# Shaping a minibinder against a phage tail terminator

A methionine lies on the β-sheet of the tail terminator from Fowlmouthvirus fowlmouth, with tryptophans and an arginine for neighbors. Our 82-residue minibinder sets its own strands against this surface. Nothing here is measured in a lab: every structure is computed, and so is every outcome.

The target: MSRAAVFDAITSDSNLNSVGLNADTVFHTWSSDERPVSTGAFAMLRWGTQGAPYWQQVKAPVNLMIWIHYPEVVTNDYGKIDKILDRIDSVLSAQRDVVGSDGYTLSFVRLGGRSADLVDDGFSTITKYAAYQVFYR

The starting binder: SEKDRRFRALKERFIRETYRFIREELGLYDPSDYRLNFFFDPGDSDDPDHWDVYALILTPDFLYEPYIEKGEFHVRRFRIRH

Computed backbone of the complex, before any changes:
């Protein structure tokens, strides 16, 4: 399944780049050893199908959660996170029939909901996530 | 295949450990007291360290994220701002 088209869409967007989201600050895996000591925003991508045995689903969409973090020393304004997520919503909604570098085609992305406003005490960041369903062939 | 068997075993272990955490650490015995979602994705790798195995547990004041890292069960806690 293609994760490349989604990653490339986010990391190549000039508006997201201007707020510090790029290939160095968007993480494809969730690991404490791989997280930056960042002075600005960074993002974590979490993939996975919900609840059912993965092998039982034929052509089911894949769930994606995009977590946006800001260090608390930089800002406590969740509006900044919401603006980033608004742009990500726009970027992903525009993806239609895009061939990824792995040969799979990203058909479209369905927007989901957002989490409550959260605090990650371990990284000393404010954070929240947006959920998406990613359809591909 | 060997990957499929190992991934299934990891999922089953993770589910058991997640419910143990809910019961023993959070003291929650009634499923109506929390919302729980599991997420599983072995990706394209045979390396278990690259498999996504995690969950989200929503309670009134905290969101918990159990996950596997380097074969170990961990839980990240997020405080909900009201």
């Amino acid at each position: 399944m293609s994760r490349a088209a989604v990653f490339d869409a986010i990391t190549s967007d000039s508006n997201l780049n201007s707020v510090g989201l790029n290939a160095d600050t968007v993480f494809h895996t969730w690991s404490s050893d791989e997280r930056p000591v960042s002075t600005g925003a960074f993002a974590m991508l979490r993939w996975g199908t919900q609840g059912a045995p993965y092998w039982q689903q034929v052509k089911a969409p894949v769930n994606l959660m995009i977590w946006i973090h800001y260090p608390e020393v930089v800002t406590n304004d969740y509006g900044k996170i919401d603006k980033i997520l608004d742009r990500i919503d726009s970027v992903l909604s525009a993806q239609r029939d895009v061939v990824g570098s792995d040969g799979y085609t990203l058909s479209f992305v369905r927007l989901g909901g957002r989490s409550a406003d959260l605090v990650d005490d371990g990284f000393s960041t404010i954070t929240k996530y947006a959920a998406y369903q990613v359809f591909y062939r | 295949s060997e990957k499929d068997r190992r991934f299934r075993a990891l999922k089953e272990r993770f589910i058991r450990e997640t419910y143990r955490f809910i019961r023993e650490e959070l003291g929650l015995y009634d499923p109506s007291d929390y919302r729980l979602n599991f997420f599983f994705d072995p990706g394209d790798s045979d390396d278990p360290d690259h498999w996504d195995v995690y969950a989200l547990i929503l309670t009134p004041d905290f969101l918990y994220e159990p996950y596997i890292e380097k074969g170990e069960f961990h839980v990240r806690r997020f405080r909900i701002r009201h």

Each step mutates the best design so far, which we call the template. Mutations always belong to the binder.

## Step 1: Leu63→Glu, Glu69→Gln and Phe78→His

Honestly, this triple mutant looks like a step backward in the prediction. In the binder's third strand, Glu63 trades leucine's contact with target Leu118 for a hydrogen bond to target Tyr129, while Gln69 removes a negative charge near target Asp33. In the fourth strand, His78 keeps most of phenylalanine's partners but loses target Thr127. Making a greasy patch more polar may be the cost, though no mutation can be blamed alone.

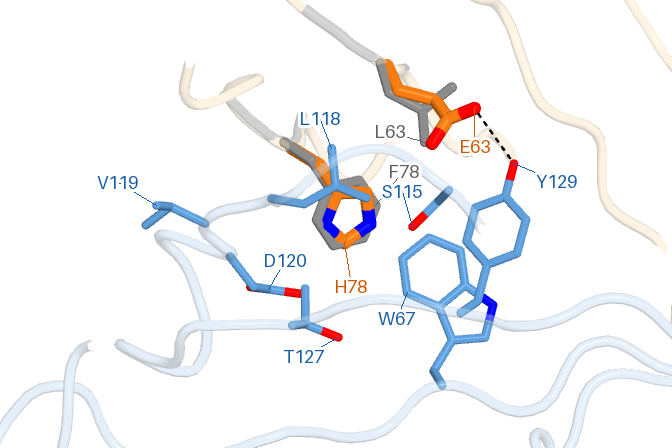
Phe78→His and Leu63→Glu near target Trp67, Leu118 and Tyr129, with old side chains gray, new ones orange and target residues blue. These views use one predicted model apiece and draw its polar contacts as dashes; the text counts only contacts that most of the models share.

## Step 2: Tyr54→Met

The binder bearing Tyr54→Met is predicted to underperform the template. This second-strand position still rests against target Arg46 and Met65, but methionine cannot make tyrosine's hydrogen bond to the backbone of target Trp47. Losing that bond, the flat ring, or both probably explains the drop.

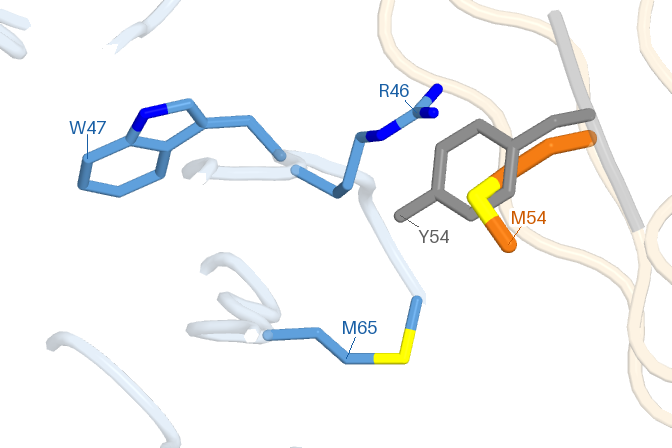
Tyr54→Met beside target Arg46, Trp47 and Met65.

## Step 3: Phe40→Ile

Phe40→Ile, compared with the template, produces equivalent predicted binding. This first-strand residue pairs with target Thr49 through its backbone, which isoleucine does too. Small gains nearby come with the loss of binder Tyr54's hydrogen bond, and the template keeps phenylalanine.

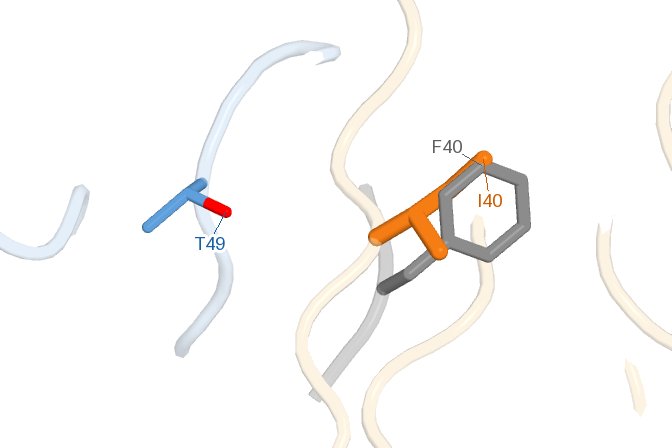
Phe40→Ile next to target Thr49.

## Step 4: Glu65→Met

Against this target, the Glu65→Met variant is a better predicted binder than the template. The third-strand glutamate forms a salt bridge with target Arg46, whereas methionine lies against that side chain. Arginine has a hydrocarbon stem, and covering it may be worth more than pairing with its charge. Binder Arg76 also picks up target Asp120 and Phe123. Met65 joins the template.

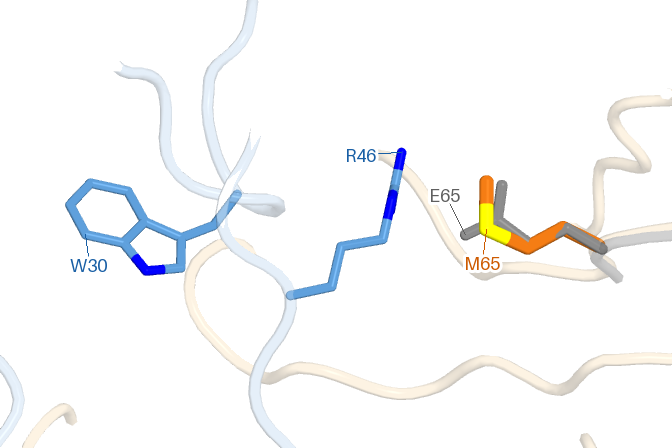
Glu65→Met with target Trp30 and Arg46.

## Step 5: Arg8→Glu

Honestly, the Arg8→Glu mutant looks like a wash in the model. Arginine, in the binder's first helix, has no lasting contact with the target at this stage. Glutamate finds a hydrogen bond to target Gln56, but an extra contact need not bring a gain. Arg8 stays.

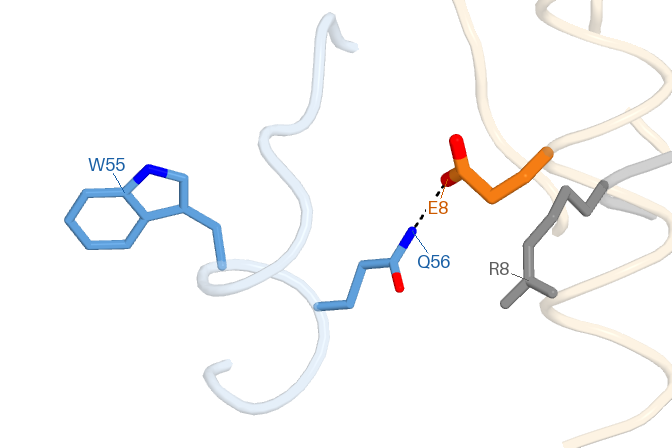
Arg8→Glu near target Trp55 and Gln56.

## Step 6: Asp4→Glu, Tyr54→Trp and Tyr67→Leu

The binder bearing these three mutations is predicted to outperform the template. In the first helix, the longer Glu4 reaches target Trp55, where aspartate makes no steady contact. Trp54 preserves tyrosine's contacts with target Arg46, Trp47 and Met65, using its ring NH for the hydrogen bond to the Trp47 backbone. In the third strand, Leu67 replaces an unengaged tyrosine and only grazes target Arg46. The credit cannot be divided here, and all three carry forward.

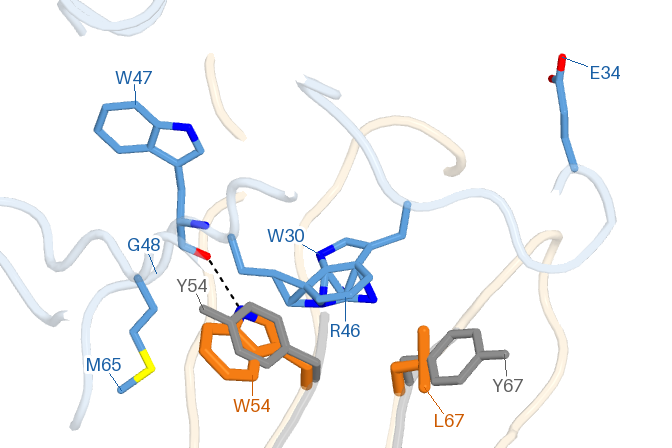
Tyr54→Trp and Tyr67→Leu around target Trp30, Arg46, Trp47 and Met65.

## Step 7: Asp41→Phe, Trp54→Phe and Met65→Glu

This trio produces far looser predicted binding than the template. First-strand Phe41 adds contacts with target Trp47 and Val62 but gives up the salt bridge to target Arg3. Phe54 has no side-chain donor for the target's Trp47 backbone, and Glu65 undoes step 4. Each is a plausible cost, and their shares are unknown.

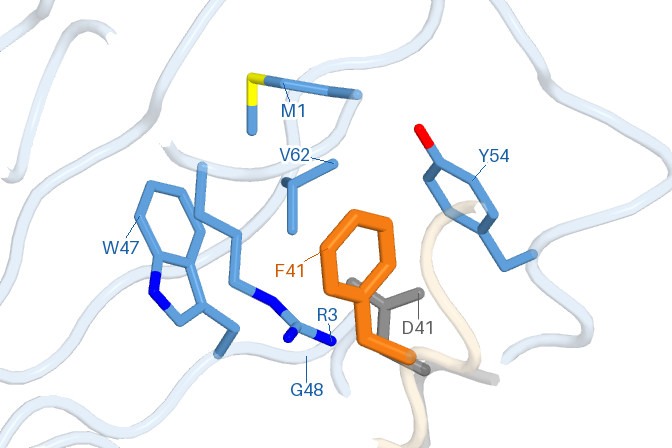
Asp41→Phe among target Met1, Arg3, Trp47 and Val62.

## Step 8: Phe39→Tyr

The Phe39→Tyr variant is predicted to be as good a binder as the template. Either ring, projecting from the first strand, covers target Gly48 and Met65, although tyrosine loses touch with target Asn63. Glycine's lack of a side chain presumably leaves room for both. Phe39 remains.

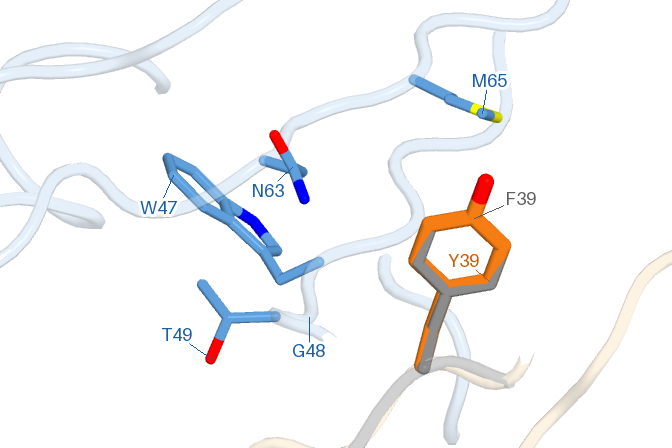
Phe39→Tyr over target Gly48, Asn63 and Met65.

## Step 9: Asp52→Asn

Honestly, the prediction makes Asp52→Asn look like a draw. Removing this second-strand charge breaks a salt bridge with target Arg3, while the similarly shaped asparagine stays against target Trp47. The bridge appears dispensable, perhaps because binder Asp41 also pairs with that arginine. The template is unchanged.

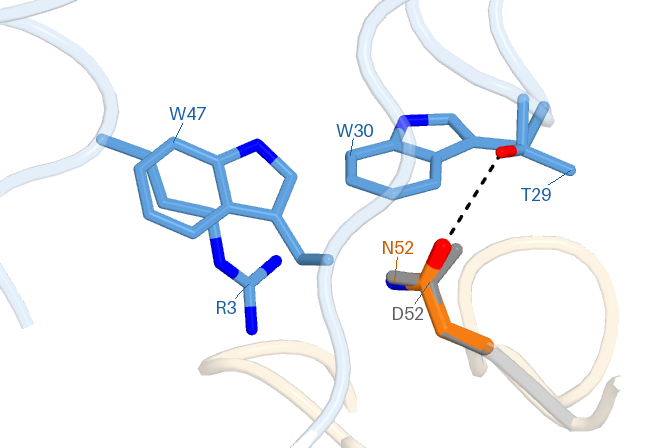
Asp52→Asn near target Arg3 and Trp47.

## Step 10: Arg81→Ala

The binder bearing Arg81→Ala falls behind the template in the model. Near the binder's C-terminus, alanine keeps the backbone hydrogen bond to target Asp117 but loses the salt bridge to target Glu72 and the contact with target Val119. Binder Arg79 and Ile80 shed contacts too, suggesting that the long side chain steadies this whole stretch.

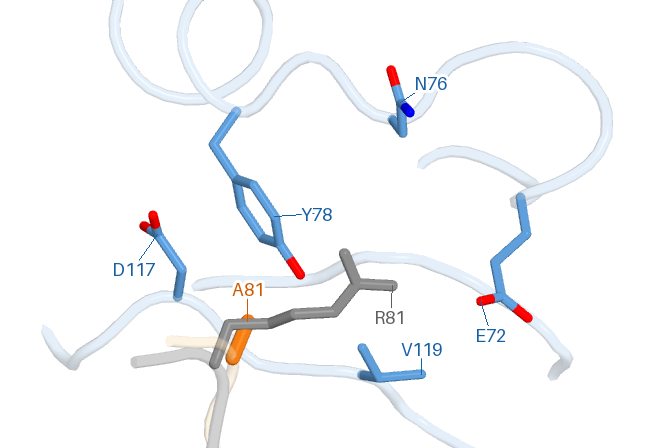
Arg81→Ala with target Glu72, Tyr78, Asp117 and Val119.

## Step 11: Leu56→His

Leu56→His gives weaker computed binding than the template. From the second strand, leucine nestles against target Met65, Trp67 and Tyr129. Histidine loses the tryptophan and brings polar nitrogens into a largely hydrophobic spot, where they are probably poorly satisfied. Leucine stays.

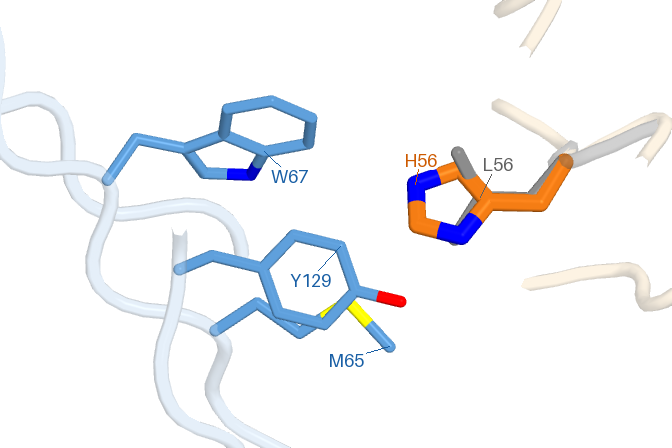
Leu56→His against target Met65, Trp67 and Tyr129.

## Step 12: Glu69→Thr

For this target, the Glu69→Thr variant is expected to bind about as well as the template. By now, glutamate hydrogen-bonds to target Ser32, and the shorter threonine makes no lasting contact. Other contacts shift in both directions, so this bond seems easy to do without. Glu69 is retained.

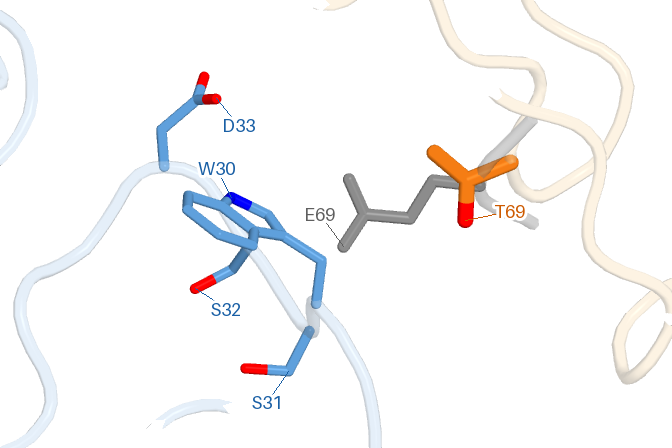
Glu69→Thr by the target loop holding Ser31, Ser32 and Asp33.

## Step 13: Pro42→Val, Arg77→Asn and Phe78→Arg

Honestly, this mutant looks like a big step backward: the model cannot place it reliably on the target. In the template, Pro42 sits in a loop without steady target contacts, Arg77 pairs with target Asp121, and Phe78 lies among target Trp67, Leu118, Asp120 and Thr127. Putting a charge in place of that well-surrounded ring is a natural suspect, but the lost salt bridge or altered loop could also matter.

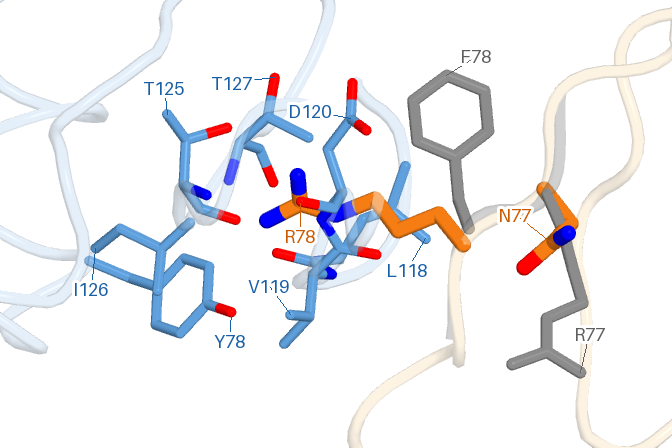
Phe78→Arg and Arg77→Asn, laid onto the earlier design's pose, near target Leu118, Val119, Asp120 and Thr127.

## Step 14: Leu67→Tyr

The binder bearing Leu67→Tyr is predicted to beat the template. Where leucine just brushes target Arg46, the restored tyrosine lies against it and hydrogen-bonds to target Ser32. Binder Asp52 also switches its salt bridge from target Arg3 to Arg46. Tyrosine is unengaged before step 6, so its new surroundings may help it settle. That step's gain thus seems to come from Glu4, Trp54 or both. Tyr67 enters the template.

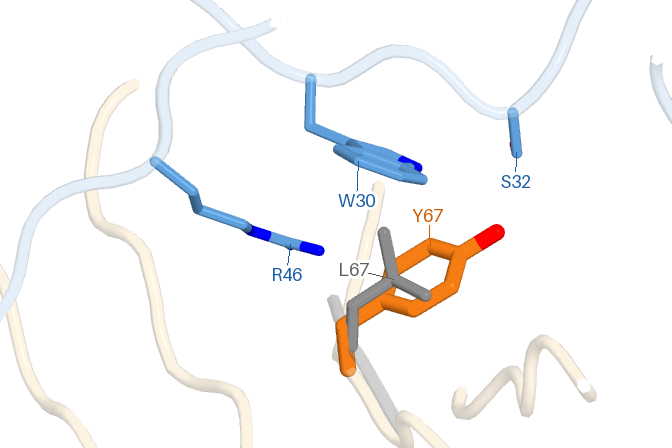
Leu67→Tyr with target Trp30, Ser32 and Arg46.

## Step 15: Arg8→Lys

Arg8→Lys leaves predicted binding level with the template's. In the current pose, arginine hydrogen-bonds to target Tyr54, and lysine lets that contact go. As in step 5, this helix position appears tolerant. Arg8 stays.

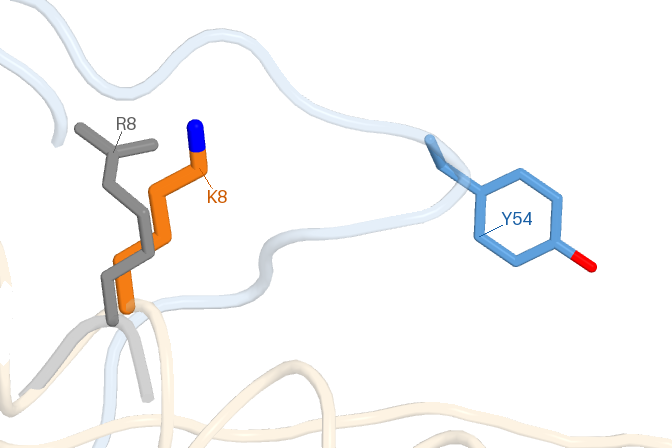
Arg8→Lys near target Tyr54.

## Step 16: Asp52→Glu

The Asp52→Glu variant is a worse predicted binder than the template. Glutamate keeps the salt bridge to target Arg46 and adds contacts with target Trp47, including a hydrogen bond to its backbone. However, binder Tyr67 and Glu69 both lose their bonds to target Ser32. Since asparagine is tolerated on an earlier template, the extra length may be the trouble, nudging the neighboring strand out of place.

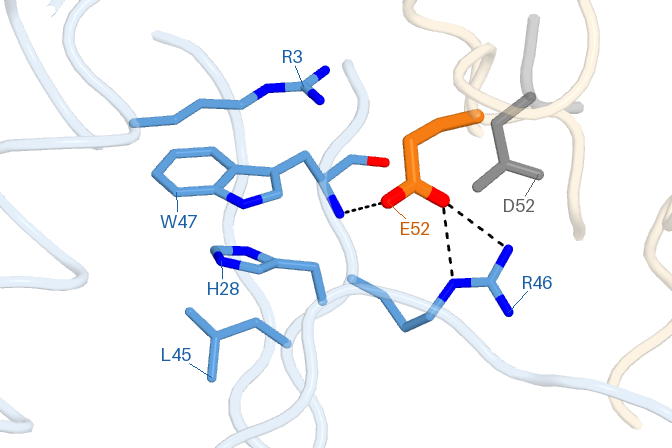
Asp52→Glu beside target Arg3, Arg46 and Trp47.

## Step 17: Phe39→Pro

Honestly, the Phe39→Pro mutant looks like a major setback in the prediction. Phenylalanine spans target Gly48, Gln50, Asn63 and Met65, while proline touches only the glycine. Proline also lacks a backbone NH and fits β-strands poorly, so it may distort the strand that pairs with the target. Phe39 is kept.

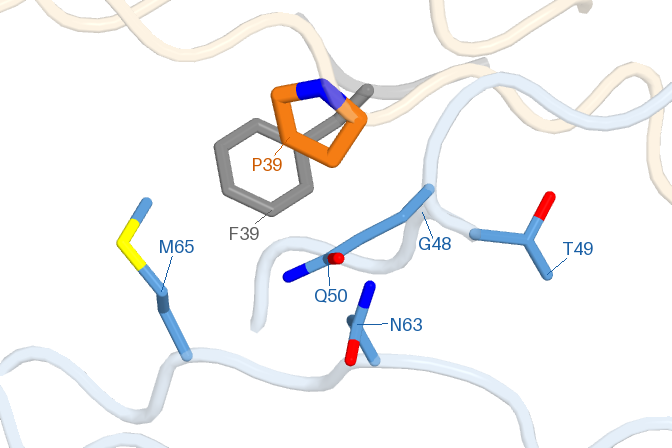
Phe39→Pro near target Gly48, Gln50, Asn63 and Met65.

## The best design

The best design is the template from step 14, which differs from the start by Asp4→Glu, Tyr54→Trp and Glu65→Met. It is predicted to bind far better than the starting binder, with a confidently modelled interface.

Its sequence: SEKERRFRALKERFIRETYRFIREELGLYDPSDYRLNFFFDPGDSDDPDHWDVWALILTPDFLYMPYIEKGEFHVRRFRIRH

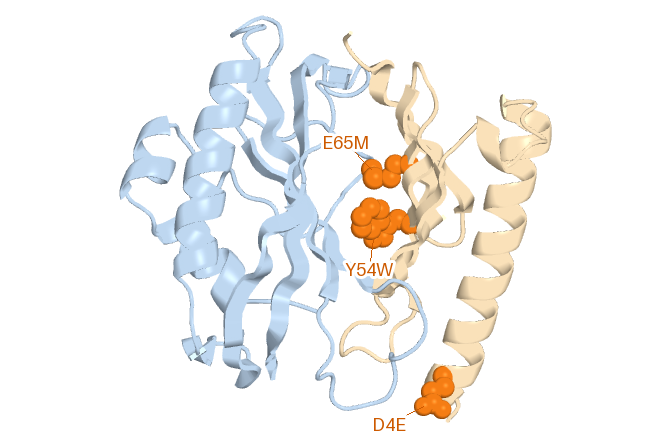
The final complex, with the target pale blue, the binder pale orange and side chains that differ from the start as orange spheres.

## What this target wants

The predictions favor a hydrophobic center held between backbone pairings, which join binder Phe40 to target Thr49, and binder Arg79 and Arg81 to target Val119 and Asp117. Around target Met65, they favor an aromatic ring at binder position 39, leucine at 56, and at 54 a ring that can donate a hydrogen bond to the target's Trp47 backbone. Binder Phe78 covers target Trp67 and Leu118, though it is only ever changed alongside other residues.

Beside target Arg46, the model prefers methionine to glutamate at binder position 65, and tyrosine to leucine at 67. It also favors a short side chain at 52 and arginine at 81, within reach of target Glu72. Binder Glu4 reaches target Trp55, but its own contribution is untested, while positions 8, 40 and 69 tolerate the single substitutions tried.

The changes to avoid, by these predictions, are proline at binder position 39, lengthening 52, trimming 81, removing the hydrogen-bonding ring at 54, and bringing polar side chains to 56 or, less certainly, 78.